# Mutating a minibinder against an alphaproteobacterial flavin oxidoreductase

The starting design was a helical minibinder of 90 residues, set against a surface formed mostly by strands of a flavin oxidoreductase from Alphaproteobacteria. Computation alone supplied every structure and binding effect described here; none was measured.

Target sequence: MRQVAATVTVVTTEGASGRVGATVSAFTSLSADPPSVLVCLRADSRIARAVVENGVFCVNILPEDAVEVARAFSGPSPADPADRFAGLAIAPGRHGPRLPRATAFACTLTGHMLHATHAICIGTVEGLTVAGARPLTYLRGAYHRLHPHEG

Starting binder sequence: MSILEKREEILDRLFEEFRKEVPEEDRENYELAKAVFEVVIIYADNRGVDLEEAIERALEFFEEEEGFSEELLEILKRIAKRFLEEVKKQ

This is the structural model for those sequences.
Amino acid sequence: MRQVAATVTVVTTEGASGRVGATVSAFTSLSADPPSVLVCLRADSRIARAVVENGVFCVNILPEDAVEVARAFSGPSPADPADRFAGLAIAPGRHGPRLPRATAFACTLTGHMLHATHAICIGTVEGLTVAGARPLTYLRGAYHRLHPHEG
Amino acid sequence: MSILEKREEILDRLFEEFRKEVPEEDRENYELAKAVFEVVIIYADNRGVDLEEAIERALEFFEEEEGFSEELLEILKRIAKRFLEEVKKQ
């Protein structure tokens, strides 16, 4: 029974390959000491190549009212990857841009493997921005918080 | 043989042992799970991260991933338990 709701996150990075971001549905805090996170990115995606090339990334846990942001960072990458950031009040940083009102883990890429389907990425957390809002969650193919009744 | 090499051998053997139990539709995710455990084992060795904690957190990651069936998750949990038991005997 696959009943665990996942927090909705957007992985962002910036460097020589520009500003890139993509929504992911799975993220875990791999270790508290050193503080470390695990994400998997599709191997053929622009975000996977950019994270590996830039060597840094942010994990942005979206606030519960940010379904439009989650959708903007989902699906095939636009021709100009920076278009996904248009209109957002991002905060720049050495580990990539932070999205507004997100809890953000600023990471150095310290472990990775390119697998046939995914880039498996482990980041050591260098900084943390904590948001006060409850997180957006994803369960059974739907974002939760937008519908008054279970759909 | 180094501690890391011994752990990698244990992991390889366990994933081979359980392969026949894996439904055909889960085979791609089974191999992804093996790759994740490989990265975690190497990372734990390189950074001094507690191996048992890191393996347990990787299982939580698989539970969140939509494509991992309950059947596959149960197999992965059994592998993780066996792996950690065998590592402790090293």

Along binder helix 2, Leu32, Ala35, Val36 and Val39 covered a target patch comprising Met113, His115, His118, Ile120 and Ile122, while Tyr43 hydrogen-bonded to target Ser36 and Thr124. In the following loop, Val49 rested on target Ser31 and Pro34. From helix 3, Arg57 hydrogen-bonded to the backbone of target Ser29, and Phe61 lay across target Ala26, Phe27, Thr28, Leu38 and Cys40.

Each trial mutated the best design so far, termed the parent, and was compared with it. Mutation names always refer to the binder.

## Trial 1: p.Glu65Met

Predicted affinity rose with p.Glu65Met, and the mutant became the parent. In the loop after helix 3, glutamate had packed against target Ala26; methionine only grazed Ala26 and Cys40. Such light contact does not explain the gain, although removing a charge from beside these nonpolar residues may have helped.

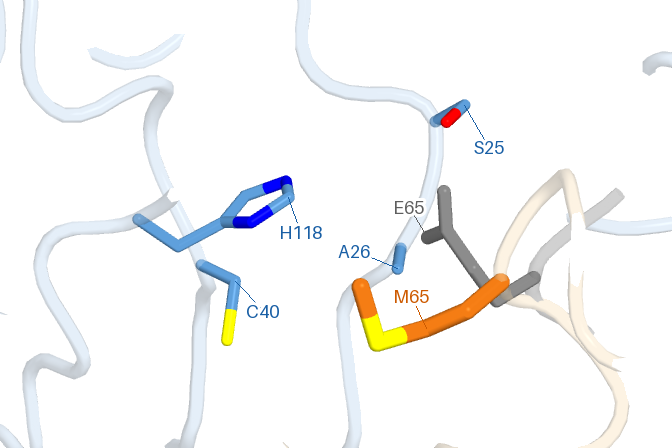
Binder p.Glu65Met near target Ser25, Ala26, Cys40 and His118, with the old side chain gray, the new one orange and target residues blue. These views use one predicted model apiece and draw its polar contacts as dashes; only those that persist from model to model count as bonds in the text.

## Trial 2: p.Phe61Trp

The helix 3 mutation p.Phe61Trp was computed to be strongly unfavorable and was discarded. Tryptophan kept phenylalanine's contacts with target Ala26, Thr28, Leu38 and Cys40, but lost those with target Phe27 and Val39. The larger double ring probably could not settle as closely against the strands.

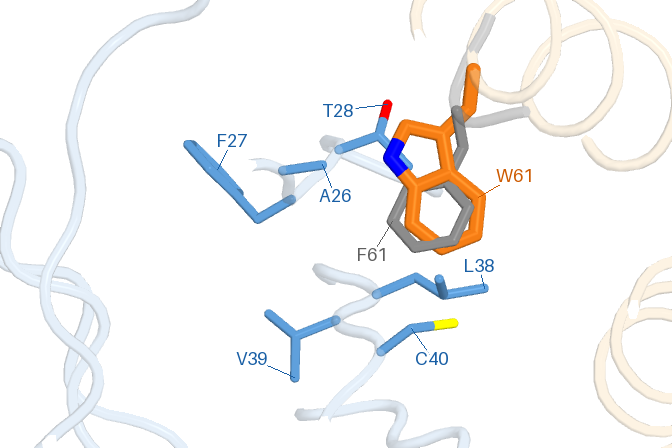
Binder p.Phe61Trp with target Ala26, Phe27, Thr28, Leu38, Val39 and Cys40.

## Trial 3: p.Val39Thr and p.Val49Glu

When p.Val39Thr and p.Val49Glu were combined, predicted affinity fell steeply, and neither was kept. Binder Val39 had packed on target Met113, Ile120 and Ile122, and Val49 on target Ser31 and Pro34. The mutant could not be placed reliably on the target. A hydroxyl facing hydrophobic side chains and a charge facing proline could each be costly, but their effects were not separable.

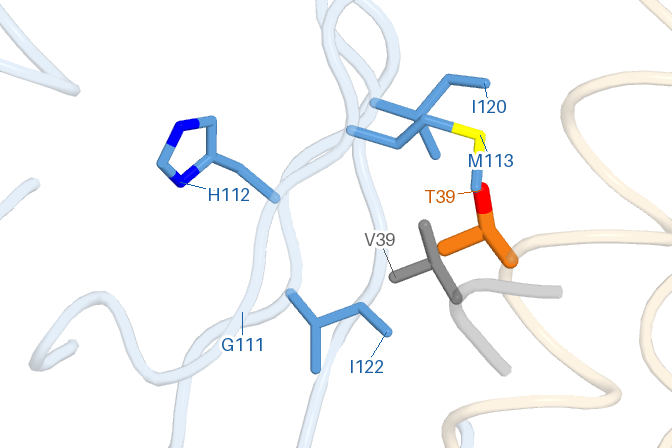
Binder p.Val39Thr with target Gly111, His112, Met113, Ile120 and Ile122.

## Trial 4: p.Glu38Asn

With p.Glu38Asn, predicted affinity was essentially unchanged, and the parent stood. Both side chains at this helix 2 position merely brushed target Met113, suggesting that the interface depended little on glutamate's length or charge.

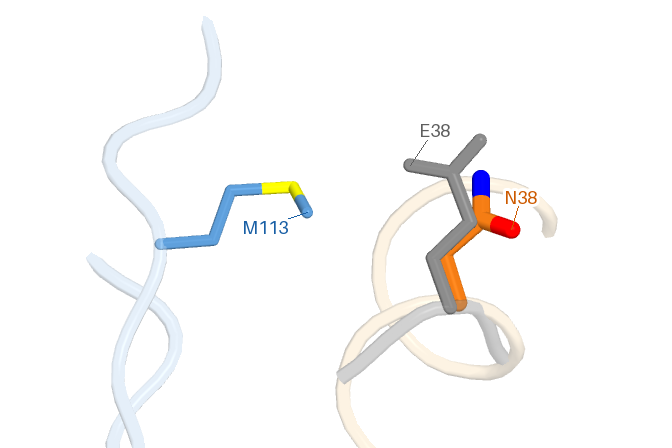
Binder p.Glu38Asn beside target Met113.

## Trial 5: p.Leu32Met

A large fall in predicted affinity followed p.Leu32Met, which was not retained. Leucine had packed against target His115, His118 and Ile120. Methionine kept His118 and reached Cys40, but left His115 and Ile120. As both side chains are hydrophobic, the difference probably lay in shape, with branched leucine fitting the histidine pair better than a flexible, unbranched chain.

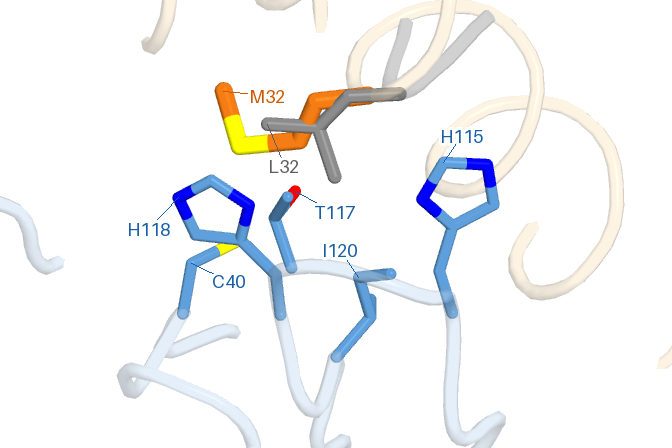
Binder p.Leu32Met with target Cys40, His115, Thr117, His118 and Ile120.

## Trial 6: p.Val36Phe

The mutation p.Val36Phe was computed to be highly unfavorable and was dropped. Valine had rested on target Ile120 from helix 2, whereas the phenylalanine variant yielded no trustworthy binding arrangement. There may have been too little room between helix and strand for an aromatic ring.

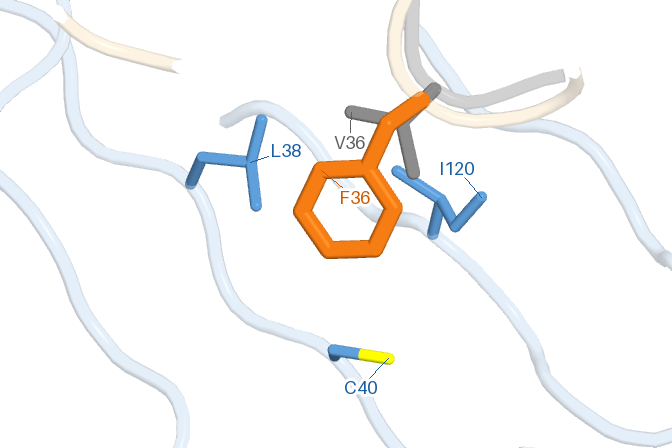
Binder p.Val36Phe with target Leu38, Cys40 and Ile120.

## Trial 7: p.Val39Phe and p.Leu73Met

Together, p.Val39Phe and p.Leu73Met raised predicted affinity, and both passed into the new parent. Phenylalanine preserved valine's contacts with target Met113, Ile120 and Ile122 and extended to Gly111 and His112. Position 73, in helix 4, had no persistent target contact as either residue.

Elsewhere, binder Ala35 gained packing on target Met113, and Glu53 a hydrogen bond to the backbone of target Ala32. Target Ile120 gained contact with binder Phe61 and lost it with Leu32. A flat ring covering the space over glycine offers a plausible explanation, but neither mutation was tested alone.

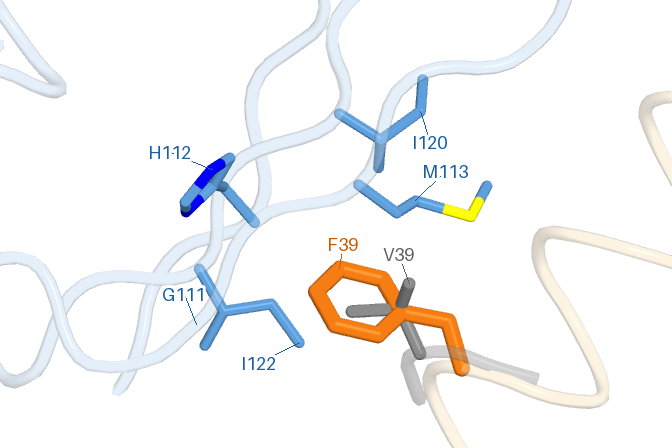
Binder p.Val39Phe with target Gly111, His112, Met113, Ile120 and Ile122.

## Trial 8: p.Glu64Asp

Predicted affinity held roughly steady after p.Glu64Asp, so glutamate remained. At the end of helix 3, either acid packed on target Ala26 and hydrogen-bonded to the backbone of Phe27. The shorter side chain apparently served the same purpose.

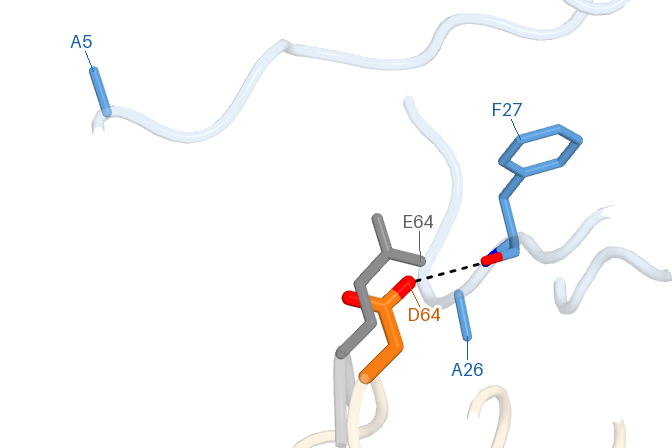
Binder p.Glu64Asp with target Ala5, Ala26 and Phe27.

## Trial 9: p.Leu32Ala

Truncation by p.Leu32Ala lowered predicted affinity sharply and was not carried forward. Where leucine had packed on target His115 and His118, alanine only skimmed them and Ile120. More distant contacts also disappeared: binder Arg47 and Arg57 stopped packing on target Thr110 and Ser29, respectively, and Glu53 lost its hydrogen bond to target Ala32. Leucine may therefore have helped to seat the whole binder.

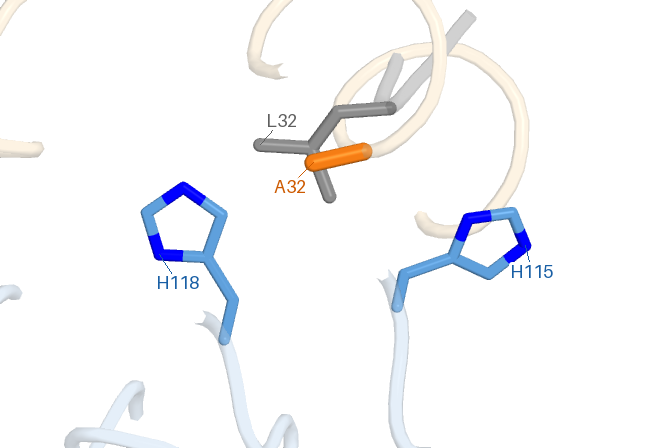
Binder p.Leu32Ala beside target His115 and His118.

## Trial 10: p.Leu32Thr and p.Phe61Tyr

The pairing of p.Leu32Thr with p.Phe61Tyr was computed to be very unfavorable, leaving the parent in place. Leucine had lain against the target histidine pair, and phenylalanine against a largely nonpolar patch including target Leu38, Cys40 and Ile120. No dependable complex emerged for the mutant. Threonine offers less packing surface, and tyrosine might bury an unpartnered hydroxyl, but the loss could not be assigned to either.

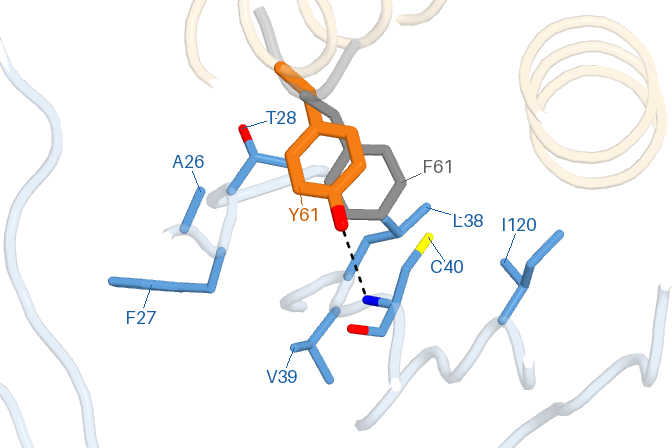
Binder p.Phe61Tyr with target Ala26, Phe27, Thr28, Leu38, Val39, Cys40 and Ile120.

## Trial 11: p.Glu60Phe

The helix 3 mutation p.Glu60Phe was computed to be favorable and entered the parent. Phenylalanine, like glutamate before it, made only marginal contact with target Thr28, so the contacts left the improvement unexplained. Removing a charge at the interface rim was one possible contribution.

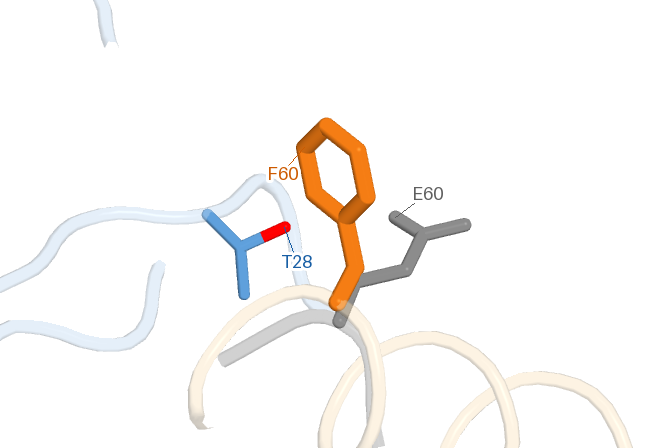
Binder p.Glu60Phe beside target Thr28.

## Trial 12: p.Val49Ser

Predicted affinity fell markedly with p.Val49Ser, and valine was kept. It had packed on target Ser31 and Pro34, whereas serine only brushed Ser31. Binder Tyr43 moved its packing and hydrogen bond from target Thr110 to Ser36, Arg47 lost its hydrogen bond to the Thr110 backbone, and Leu32 regained target Ile120. Nonpolar contact with the proline probably steadied this end of the interface, a reading also compatible with the earlier double mutant carrying glutamate here.

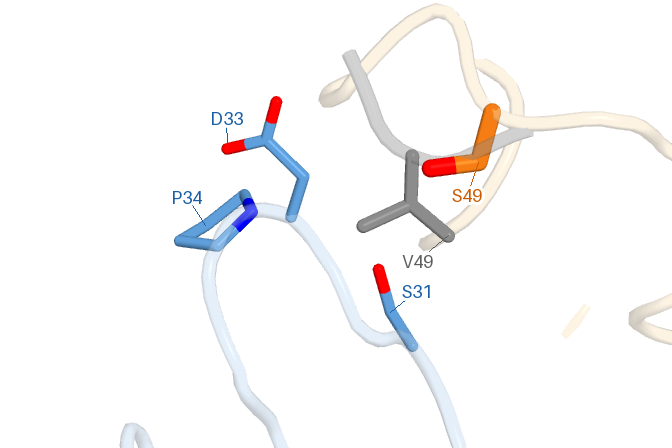
Binder p.Val49Ser with target Ser31, Asp33 and Pro34.

## Trial 13: p.Ile41Ala

The mutation p.Ile41Ala was computed to be about neutral and was not adopted. Although position 41 lay in helix 2, neither residue maintained contact with the target, so shortening the side chain removed no interface packing.

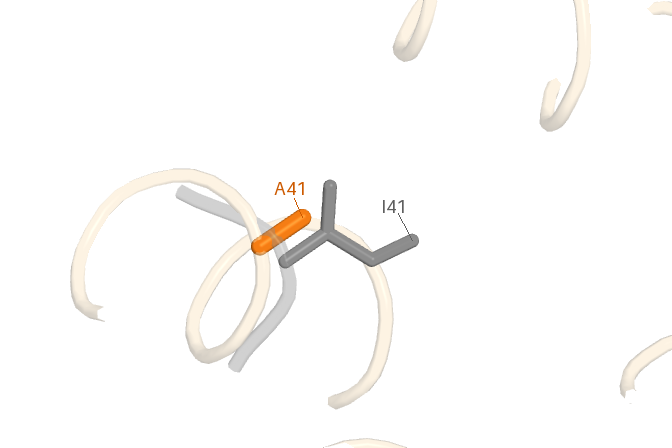
Binder p.Ile41Ala, with no target residue near enough to be drawn.

## Trial 14: p.Arg57Gly

After p.Arg57Gly, predicted affinity scarcely moved, and the parent retained arginine. This helix 3 residue had hydrogen-bonded to target Thr28 and the Ser29 backbone and packed on Ser29 and Leu30; glycine only grazed Thr28 and Ser29. Binder Val40 gained contact with target Leu30, while Ala35, Val36 and Phe61 lost contact with target Met113, Ile120 and Phe27, respectively. The new packing may have compensated, or arginine's hydrogen bonds may have offered little advantage over those with water.

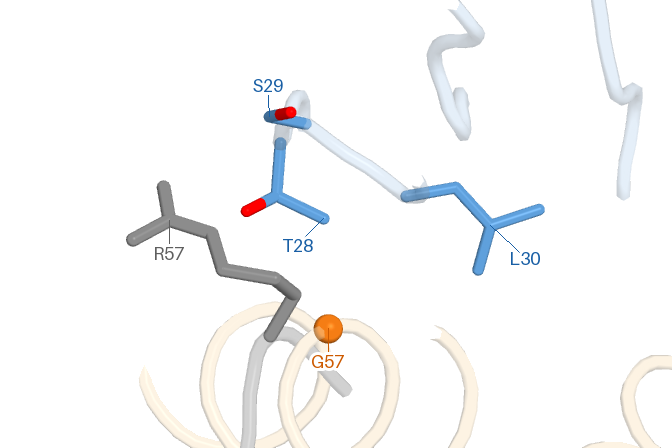
Binder p.Arg57Gly with target Thr28, Ser29 and Leu30.

## Trial 15: p.Leu32Asn

Introducing p.Leu32Asn caused a steep fall in predicted affinity, and it was set aside. Asparagine packed on target His115 and His118, as leucine had, and also hydrogen-bonded to both. These bonds presumably did not repay the cost of stripping water from an amide. Taken with methionine and alanine, the result suggested that this site favored leucine's combination of size, shape and nonpolar character.

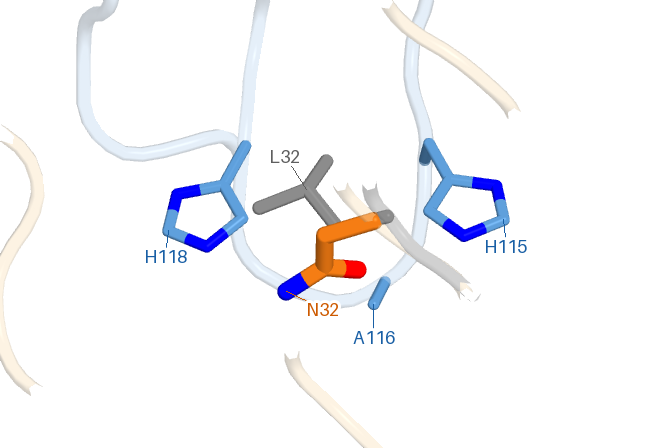
Binder p.Leu32Asn with target His115, Ala116 and His118.

## Trial 16: p.Ala54Gly and p.Lys77Arg

In combination, p.Ala54Gly and p.Lys77Arg were computed to be strongly unfavorable, and neither was retained. Position 54 in helix 3 lightly touched target Leu30 before and after, while position 77 in helix 4 had no lasting target contact. Binder Tyr43 shifted toward target Ser36 and stopped packing on Thr110, Arg47 and Glu53 lost their hydrogen bonds to the target backbone, and Glu28 gained packing on target Ala116. Glycine may have loosened helix 3, but the local contacts did not explain the loss, and neither mutation was isolated.

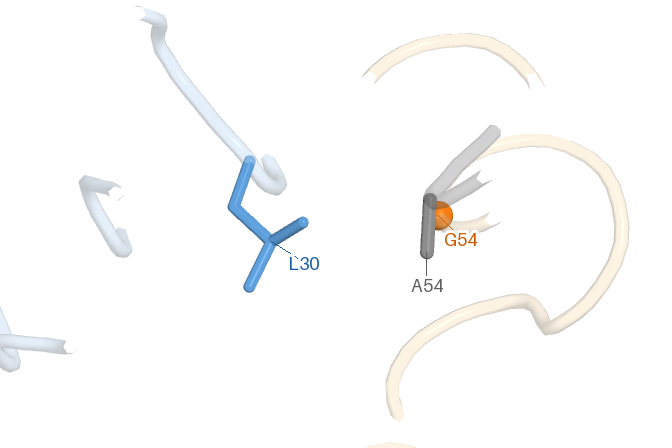
Binder p.Ala54Gly beside target Leu30.

## The resulting design

The best design emerged from trial 11 and carried p.Val39Phe, p.Glu60Phe, p.Glu65Met and p.Leu73Met. Its predicted affinity was far above that of the starting design, and its interface was modelled with confidence. In that complex, binder Met65 packed on target Cys40 and His118.

Final binder sequence: MSILEKREEILDRLFEEFRKEVPEEDRENYELAKAVFEFVIIYADNRGVDLEEAIERALFFFEEMEGFSEELMEILKRIAKRFLEEVKKQ

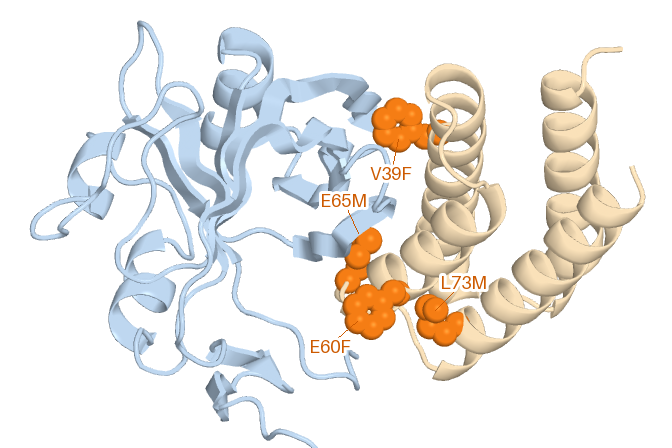
The whole final complex, with the target pale blue, the binder pale orange and side chains differing from the start shown as orange spheres.

## What the predictions favored

Against this target, the predictions favored closely fitted nonpolar side chains on the binder: leucine at 32 against target His115 and His118, compact valine at 36 against Ile120, valine at 49 against Ser31 and Pro34, and phenylalanine at 61 over Ala26 to Thr28 and Leu38 to Cys40. Phenylalanine at binder position 39, spanning target Gly111 to Met113, Ile120 and Ile122, was favored in company with p.Leu73Met. At the rim, hydrophobic residues were preferred to glutamate at binder positions 60 and 65.

Polar contacts appeared more negotiable, since binder position 64 accepted either acid and Arg57 was dispensable. Binder Tyr43, Arg47 and Glu53 formed hydrogen bonds in the final complex, but were never mutated.

The predictions argued against extra bulk at binder positions 36 and 61, a small polar residue at 49, and smaller, unbranched or polar replacements for Leu32, even one that added hydrogen bonds.